Designing an antibody Fv against a SinR family protein

The starting design was an antibody Fv that sat across an acidic helix and the adjoining loop of a SinR family protein from Microbacteriaceae. All structures and outcomes here were computed, not measured in an assay.

Target sequence: MAKYLLSYDLSSPVRNYDDLIKHLESTYGADGHVLESVWLIDSQDSIGDVRDAAREFIDANDKLMVVALKENVGHRWATANLDSVSRWFKGH

Starting design, numbered sequentially along each chain: VH: QVQLVQSGAEVKKPGASVKVSCKASGYTETVKSIGWFRQAPGQGLEWIGDIFLKYGVTNYNEIFKGKATMTADTSTNTAYMELSSLRSEDTAVYYCSRVFEQLTYDYWGQGTLVTVSS VL: DIQMTQRPDSLSASVGDRVTMSCKSSQSLYDSYTGINYLTWYQQKPGQPPKLLIYWGSTRYSGVPDRFSGSGSGTDFTFTISSLQPEDIATYYCQNGLSRSATFGQGTKVEIK

Computed backbone of the complex, before any changes:
């Protein structure tokens, strides 16, 4: 299992991105949706497969990144006014 | 190189359904997503949807939601597209294609003619 | 949806002629962040599937002869065959590569005189 941070910057205010959200929720879990455009992901999939599956739901002028979290280290975080990141790491 | 081979032509009556197959061969590891298209006689191309094969994740053109159903069998490198409640307006050649870059398609199947007539 | 309009609907030219055709989109296909125009050109010969020729406005797909080129920006695009060959008889389609609707133009049919 690998841990990723996925984030996007969606260009169209009128485009329906609900299918992107549903894909990420159903595939990786809604508990990873820690900020409006930021997801924590725990998956057996490669970083390229995570990106490529999400690309099915965005336009060419939308932006998306996936960053791998280091393995074999204790993860650390600092947050303000949310506990979703702490809850996610406790469950993953 | 990748080859996409589609199932043969079909003749159907209105109200029936049809399932078209698209089998990938060659460098199949490069086939991550398949797009489906139709082309009515003498008309241009219409996009039906794309499927990401590994998870069966689908994105449909709105006009085909509820009409088309895309699935995949990764053990055989085969994508499927099923059309339900066929009408004479569904008579067309149906194509599958490999997604090369986002929303571009470089390898195409030979096409499957679906004829709907009473 | 982004509508794609091609001109002319058909044209007839001699072998060796320079052939041009246009494609207009209802919205800009240019993204200033990437600097890319998301416009694709396909060739379709009678009884055959489409063949990818040009993507990102002007990038030639691998193995496509140099006589095929694309140009233009924003909403206005041109496809050129620098020296028409007998095997270039086909219908040419432009396609919106920006949005998920993947819309196509109606095509320009190229014939030999």
């Amino acid at each position: 299992m690998a841990k990723y941070l996925l984030s996007y910057d969606l260009s169209s205010p009128v485009r329906n991105y609900d299918d992107l959200i549903k894909h990420l929720e159903s595939t990786y879990g809604a508990d990873g949706h820690v900020l409006e455009s930021v997801w924590l992901i725990d998956s057996q999939d490669s970083i390229g497969d995570v990106r490529d599956a999400a690309r099915e739901f965005i336009d060419a002028n939308d932006k998306l990144m996936v960053v791998a979290l280091k393995e074999n280290v204790g993860h650390r975080w600092a947050t303000a006014n949310l506990d979703s990141v702490s809850r996610w790491f406790k469950g993953h | 190189q990748v080859q996409l081979v589609q199932s043969g032509a079909e003749v159907k009556k209105p109200g029936a359904s049809v399932k078209v197959s698209c089998k990938a061969s060659g460098y199949t590891e490069t086939v991550k997503s398949i797009g489906w298209f139709r082309q009515a006689p003498g008309q241009g191309l219409e996009w039906i949807g794309d499927i990401f094969l590994k998870y069966g994740v689908t994105n449909y053109n709105e006009i085909f939601k509820g009409k088309a159903t895309m699935t995949a069998d990764t053990s055989t490198n085969t994508a499927y597209m099923e059309l339900s409640s066929l009408r004479s307006e569904d008579t067309a050649v149906y194509y599958c294609s490999r997604v090369f870059e986002q929303l571009t398609y470089d390898y195409w199947g030979q096409g499957t003619l679906v004829t709907v007539s009473s | 949806d982004i509508q794609m309009t091609q001109r002319p609907d058909s044209l007839s030219a001699s072998v060796g002629d320079r052939v041009t055709m246009s494609c207009k989109s209802s919205q800009s296909l240019y993204d200033s962040y990437t600097g890319i125009n998301y416009l694709t050109w396909y060739q379709q010969k009678p009884g055959q599937p489409p063949k990818l020729l040009i993507y990102w406005g002007s990038t030639r797909y691998s193995g496509v002869p140099d006589r095929f080129s694309g140009s233009g920006s924003g909403t206005d695009f041109t496809f050129t065959i620098s020296s028409l060959q007998p095997e270039d008889i086909a219908t040419y389609y432009c396609q919106n590569g920006l949005s998920r609707s993947a819309t196509f133009g109606q095509g320009t049919k190229v014939e030999i005189k």

The heavy chain covered the helix, with its F52 against target D52, A53 and E56 and its lysines paired with nearby aspartates. The light chain lay mainly along target I58 to K63.

The first variant carried light-chain R100V. This CDR-L3 arginine formed a salt bridge with target E56 and hydrogen bonds to E56 and D59, although it lay near the like charge of target R15. The variant was predicted to bind more weakly than its parent, the best design so far, and was dropped. No reliable pose emerged, but valine could not have supplied the arginine's charge or reach.

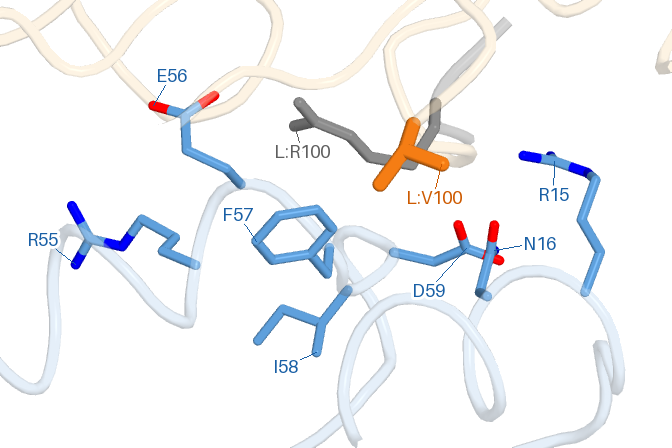
Light-chain R100V is shown near target R15, E56 and D59, with the old side chain gray, the new one orange and target residues blue. The close-ups each come from a single predicted structure, whose polar contacts are dashed; the text counts only contacts that most of the models share.

The next variant combined heavy-chain K32R with light-chain Y33D/Y38F, all in the CDR1 loops. The lysine had paired with target D52, while the tyrosines touched target K63 and A60, respectively. Set against the parent, its predicted binding was superior, and it became the new parent. Heavy-chain R32 bridged to both target D49 and D52, light-chain D33 added a salt bridge to target K63, and light-chain F38 stayed on target A60. Better charge pairing probably helped, though no single mutation could be credited.

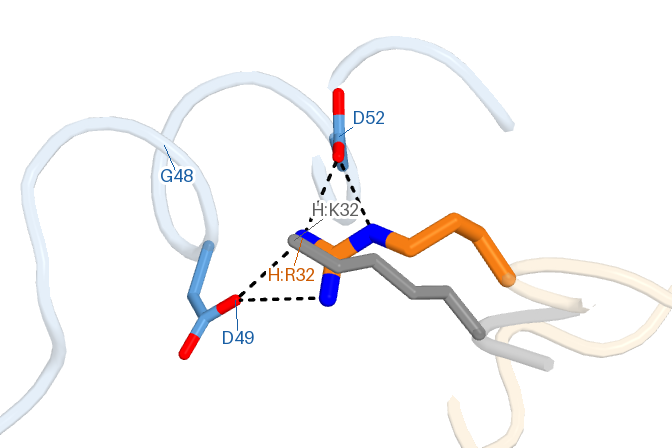
Heavy-chain K32R is shown with target G48, D49 and D52.

Heavy-chain Y55L replaced a CDR-H2 tyrosine that hydrogen-bonded to target D45 and rested against D45 and D49. Modelling suggested that it enhanced recognition, and it was kept. Leucine touched the same aspartates, while heavy-chain V57 gained contact with target A53 and light-chain R100 bonded to the backbone of target F57. The smaller side chain may have let the interface settle more snugly.

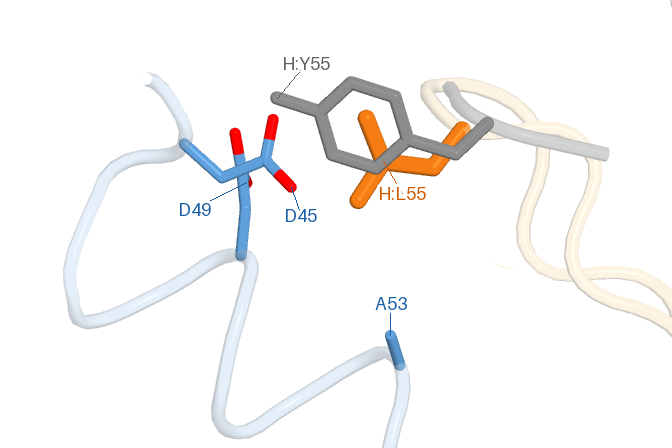
Heavy-chain Y55L is shown with target D45, D49 and A53.

Heavy-chain I51D/N59Y/Q102M altered CDR-H2 and CDR-H3. The isoleucine had only grazed target E56, the asparagine bonded to the backbone of E56, and the glutamine to that of target R55 and I58. This variant was predicted to bind far more weakly than the parent and was discarded. It could not be placed with confidence, so lost hydrogen bonds or a charge buried within the antibody remained only possible causes.

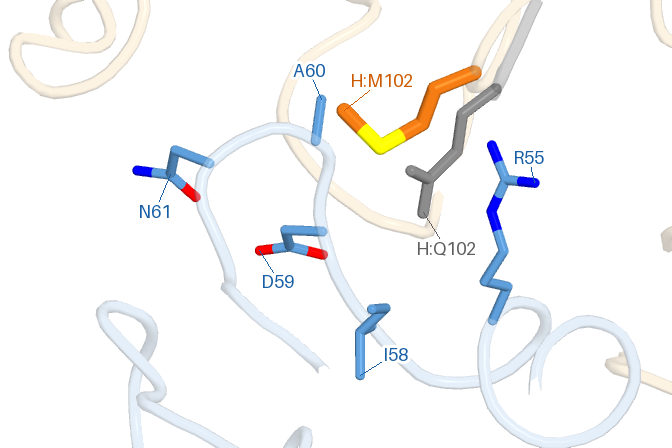
Heavy-chain Q102M, laid onto the parent's pose, is shown with target R55 and I58 to N61.

Heavy-chain T58A changed a CDR-H2 threonine in marginal contact with target F57. Its computed binding was superior to the parent's, and it was carried forward. Alanine made equally little contact, so the contacts did not explain the gain.

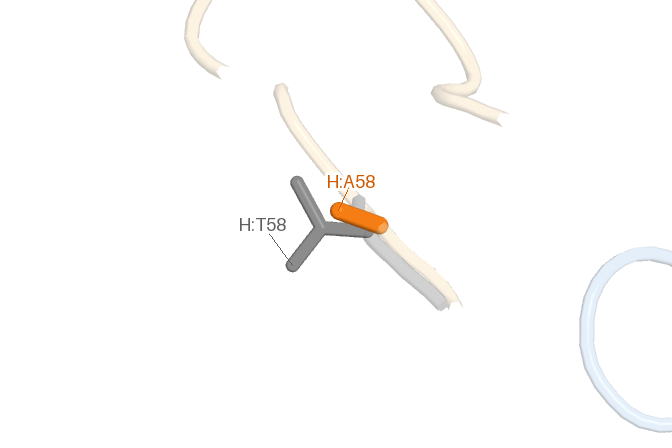
Heavy-chain T58A is shown, with no target residue close enough to draw.

Heavy-chain I51M changed only the isoleucine that grazed target E56. The model suggested no real effect on recognition, and the parent stayed. Methionine also scarcely reached E56, consistent with a mild hydrophobic swap outside the main contacts.

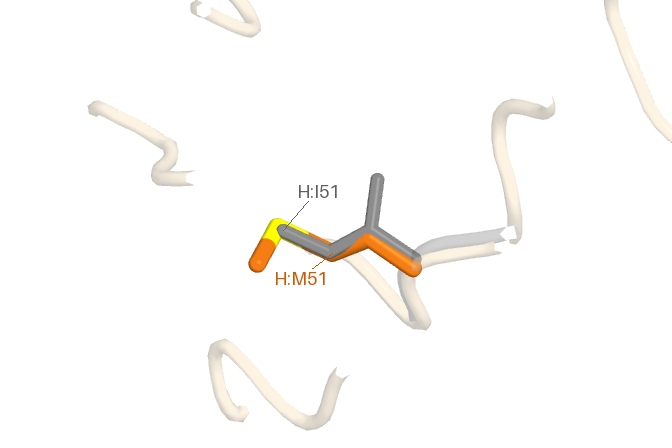
Heavy-chain I51M is shown, with no target residue near enough to include.

Heavy-chain F52S came together with light-chain D31R/D33N. The phenylalanine had spanned target D49, D52, A53 and E56, and both aspartates paired with target K63. Predicted binding was far weaker than the parent's, and the variant was dropped. No dependable pose was found. Losing the ring and placing a positive charge near target K63 could each have hurt, but their effects were not separated.

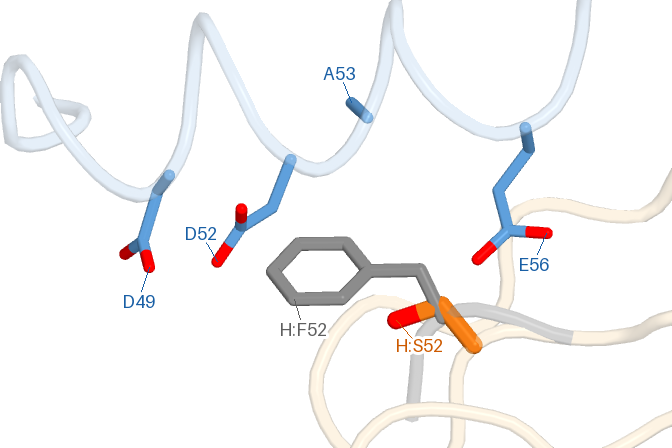
Heavy-chain F52S is shown with target D49, D52, A53 and E56.

Another variant joined heavy-chain F52A/K54M to light-chain R100Y. In the parent, the phenylalanine covered the helix, the lysine paired with target D49, and the arginine lay against target I58 and D59. Its modelled binding was far inferior, so the parent remained. The pose was uncertain, though removing a ring and positive charges plausibly spoiled the match to this acidic surface.

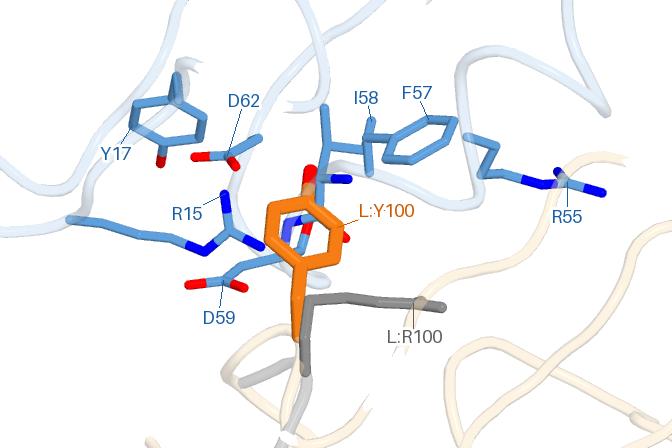
Light-chain R100Y, laid onto the parent's pose, is shown near target R15, Y17, I58 and D59.

Light-chain R100G removed the side chain that lay against target I58 and D59, close to R15. The model suggested that this greatly hindered recognition, and it was not kept. Glycine preserved the backbone hydrogen bond to target D59, but light-chain D31 lost its salt bridge to target K63, light-chain L98 lost its packing against target A60, and heavy-chain R32 came near the like charge of target R51. The light-chain arginine apparently helped to position the whole interface.

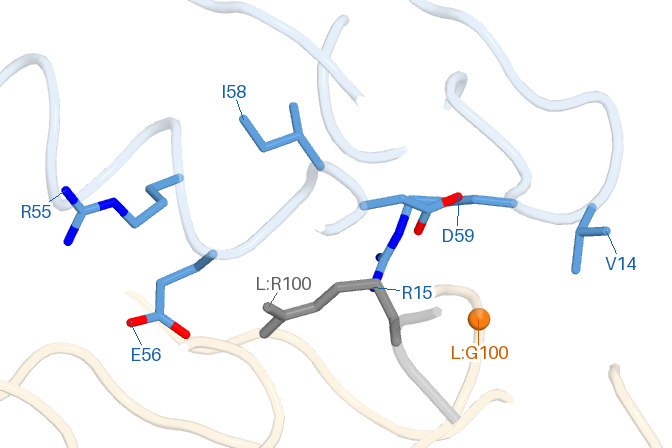
Light-chain R100G is shown near target V14, R15, I58 and D59.

Light-chain L98R/S99L/R100N rewrote part of CDR-L3. The leucine had contacted target A60 and N61, the serine brushed target D59, and the arginine met target I58 and D59. This variant was predicted to bind far more weakly than the parent and was set aside. With no trustworthy pose, a disrupted fit between the antibody and target loops was only a plausible explanation.

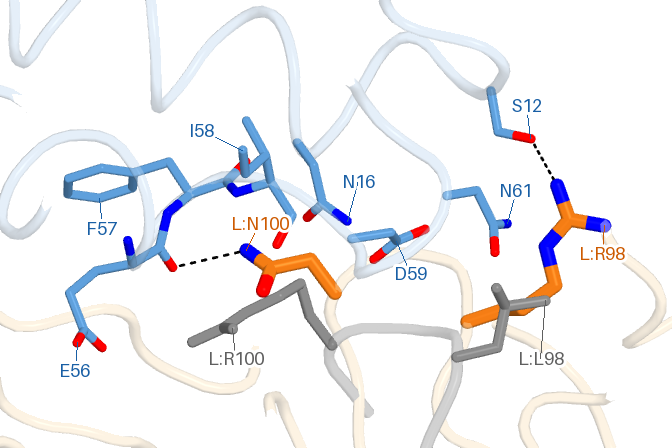
Light-chain L98R and R100N are shown near target E56 to D59 and N61.

Heavy-chain Q102I replaced the CDR-H3 glutamine that touched target R55 and bonded to the backbone of target I58. Compared with the parent, its predicted binding was superior, and it became the parent. Isoleucine settled against target A60, and light-chain R100 gained hydrogen bonds to the backbone of target R55 and I58. Nonpolar packing and these bonds seemingly outweighed losses elsewhere, including the salt bridge from light-chain D31 to target K63.

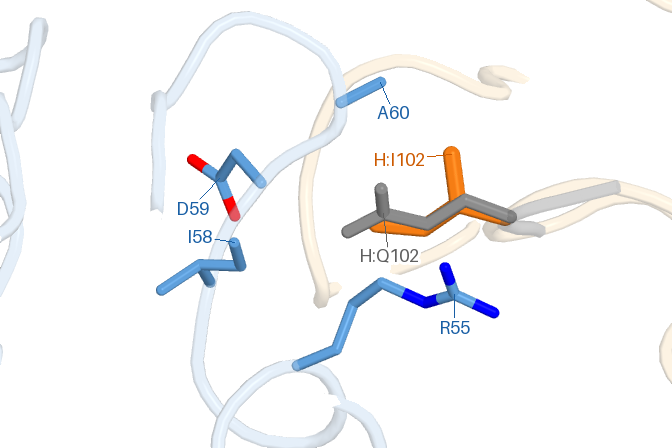
Heavy-chain Q102I is shown with target R55, I58, D59 and A60.

Light-chain F38S changed the CDR-L1 ring resting on target A60. Modelling suggested that it hindered recognition, so phenylalanine stayed. Serine hardly reached A60, and the lost nonpolar cover probably mattered more than the contacts that light-chain D31 and L98 regained.

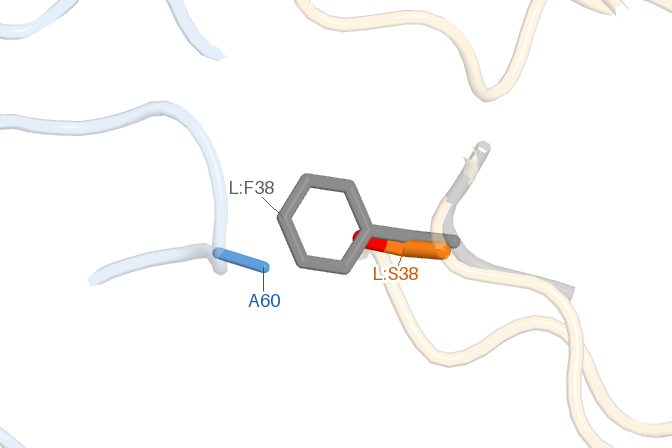
Light-chain F38S is shown with target A60.

Heavy-chain S33M replaced a CDR-H1 serine that hydrogen-bonded to target E56. The variant was predicted to bind more weakly than the parent and was dropped. Methionine lay against E56 without that bond, although heavy-chain F52 gained a backbone hydrogen bond to the same glutamate. A small hydroxyl likely suited the carboxylate better than a long nonpolar chain did.

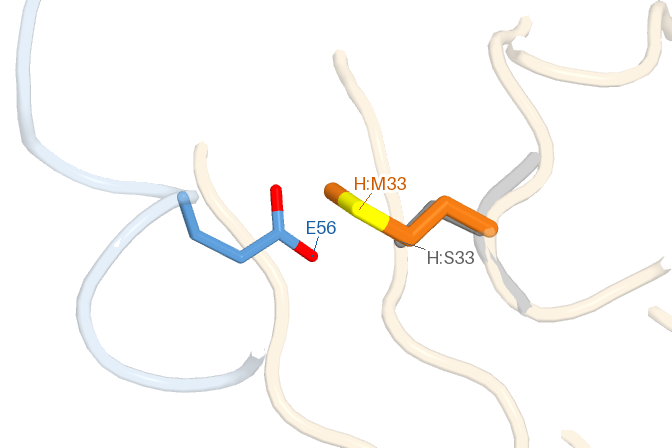
Heavy-chain S33M is shown with target E56.

Light-chain R100I replaced an arginine that now paired with target E56 and bonded to the backbone of target R55, E56 and I58. Its computed binding was inferior to the parent's, and arginine was retained. Isoleucine touched target F57 and I58 and kept the backbone bond to target D59, but that packing apparently could not replace the polar network.

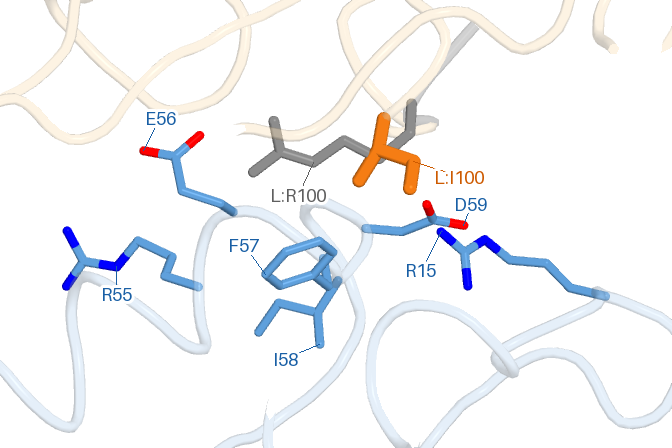
Light-chain R100I is shown with target R15 and R55 to D59.

Light-chain F38R exchanged the ring on target A60 for a long, charged side chain. The model suggested essentially unchanged recognition, and the parent stayed. Arginine also lay against A60, which, taken with the serine result, implied that reach mattered more here than aromatic character.

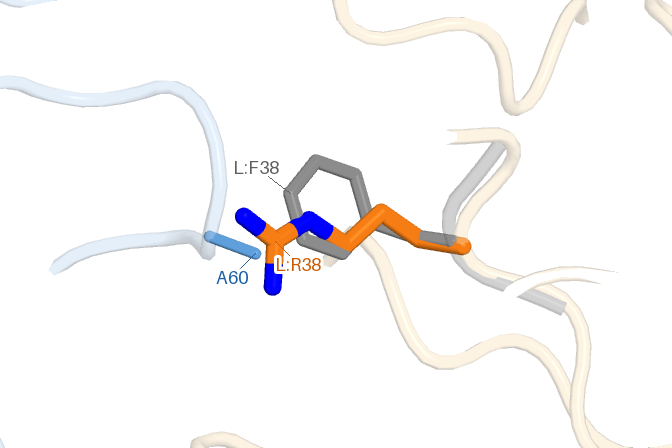
Light-chain F38R is shown with target A60.

Heavy-chain F52H altered the ring spanning target D49, D52, A53 and E56. The variant was predicted to bind far more weakly than the parent and was discarded. Histidine touched only E56, while heavy-chain R32 lost its salt bridge to target D49 and heavy-chain L55 shifted off target D45. The smaller, more polar ring probably failed to seat the heavy chain on the helix in the same way.

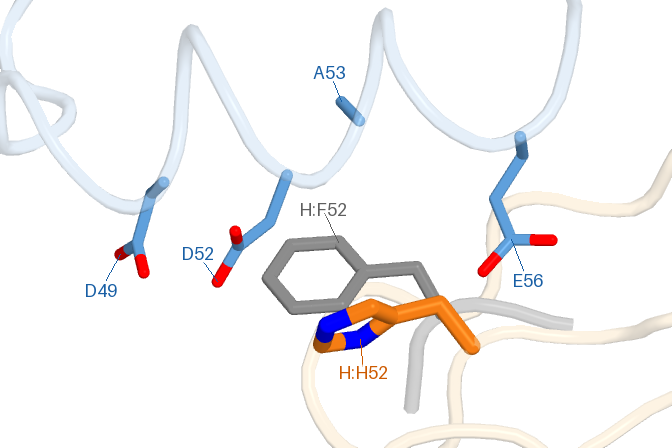
Heavy-chain F52H is shown with target D49, D52, A53 and E56.

The best design overall carried heavy-chain K32R/Y55L/T58A/Q102I and light-chain Y33D/Y38F. Its interface was modelled with confidence, and its predicted binding was far better than that of the starting design.

Final design: VH: QVQLVQSGAEVKKPGASVKVSCKASGYTETVRSIGWFRQAPGQGLEWIGDIFLKLGVANYNEIFKGKATMTADTSTNTAYMELSSLRSEDTAVYYCSRVFEILTYDYWGQGTLVTVSS VL: DIQMTQRPDSLSASVGDRVTMSCKSSQSLYDSDTGINFLTWYQQKPGQPPKLLIYWGSTRYSGVPDRFSGSGSGTDFTFTISSLQPEDIATYYCQNGLSRSATFGQGTKVEIK

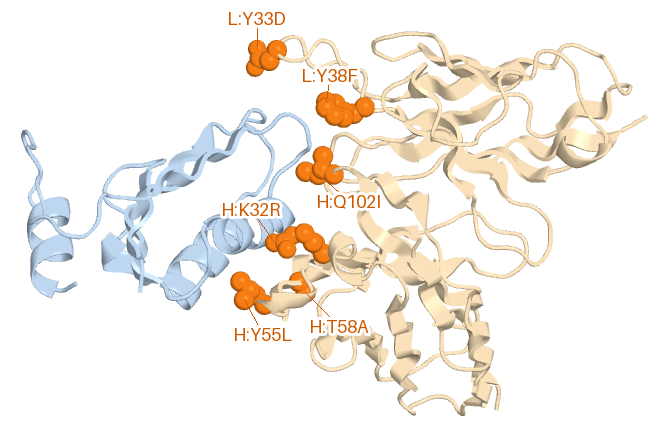
The final complex is shown with the target pale blue, the binder pale orange and the side chains that differ from the start as orange spheres.

Against this target, the predictions favored a broad nonpolar ring at heavy-chain 52 to cover the helix and an arginine at light-chain 100 to bond with the helix's end. They also favored a small hydrogen-bonding residue at heavy-chain 33, leucine over tyrosine at heavy-chain 55 and, for unclear reasons, alanine at heavy-chain 58. Target A60 was best covered by isoleucine at heavy-chain 102 and a side chain long enough to reach it from light-chain 38.

The favored design also matched charges, with heavy-chain R32 and K54 facing the acidic patch of target D49 and D52, and light-chain D33 facing target K63, although these positions were changed only in combinations. The predictions argued against replacing heavy-chain F52 or light-chain R100, shrinking light-chain 38 to serine, or trading the hydroxyl beside target E56 for nonpolar bulk.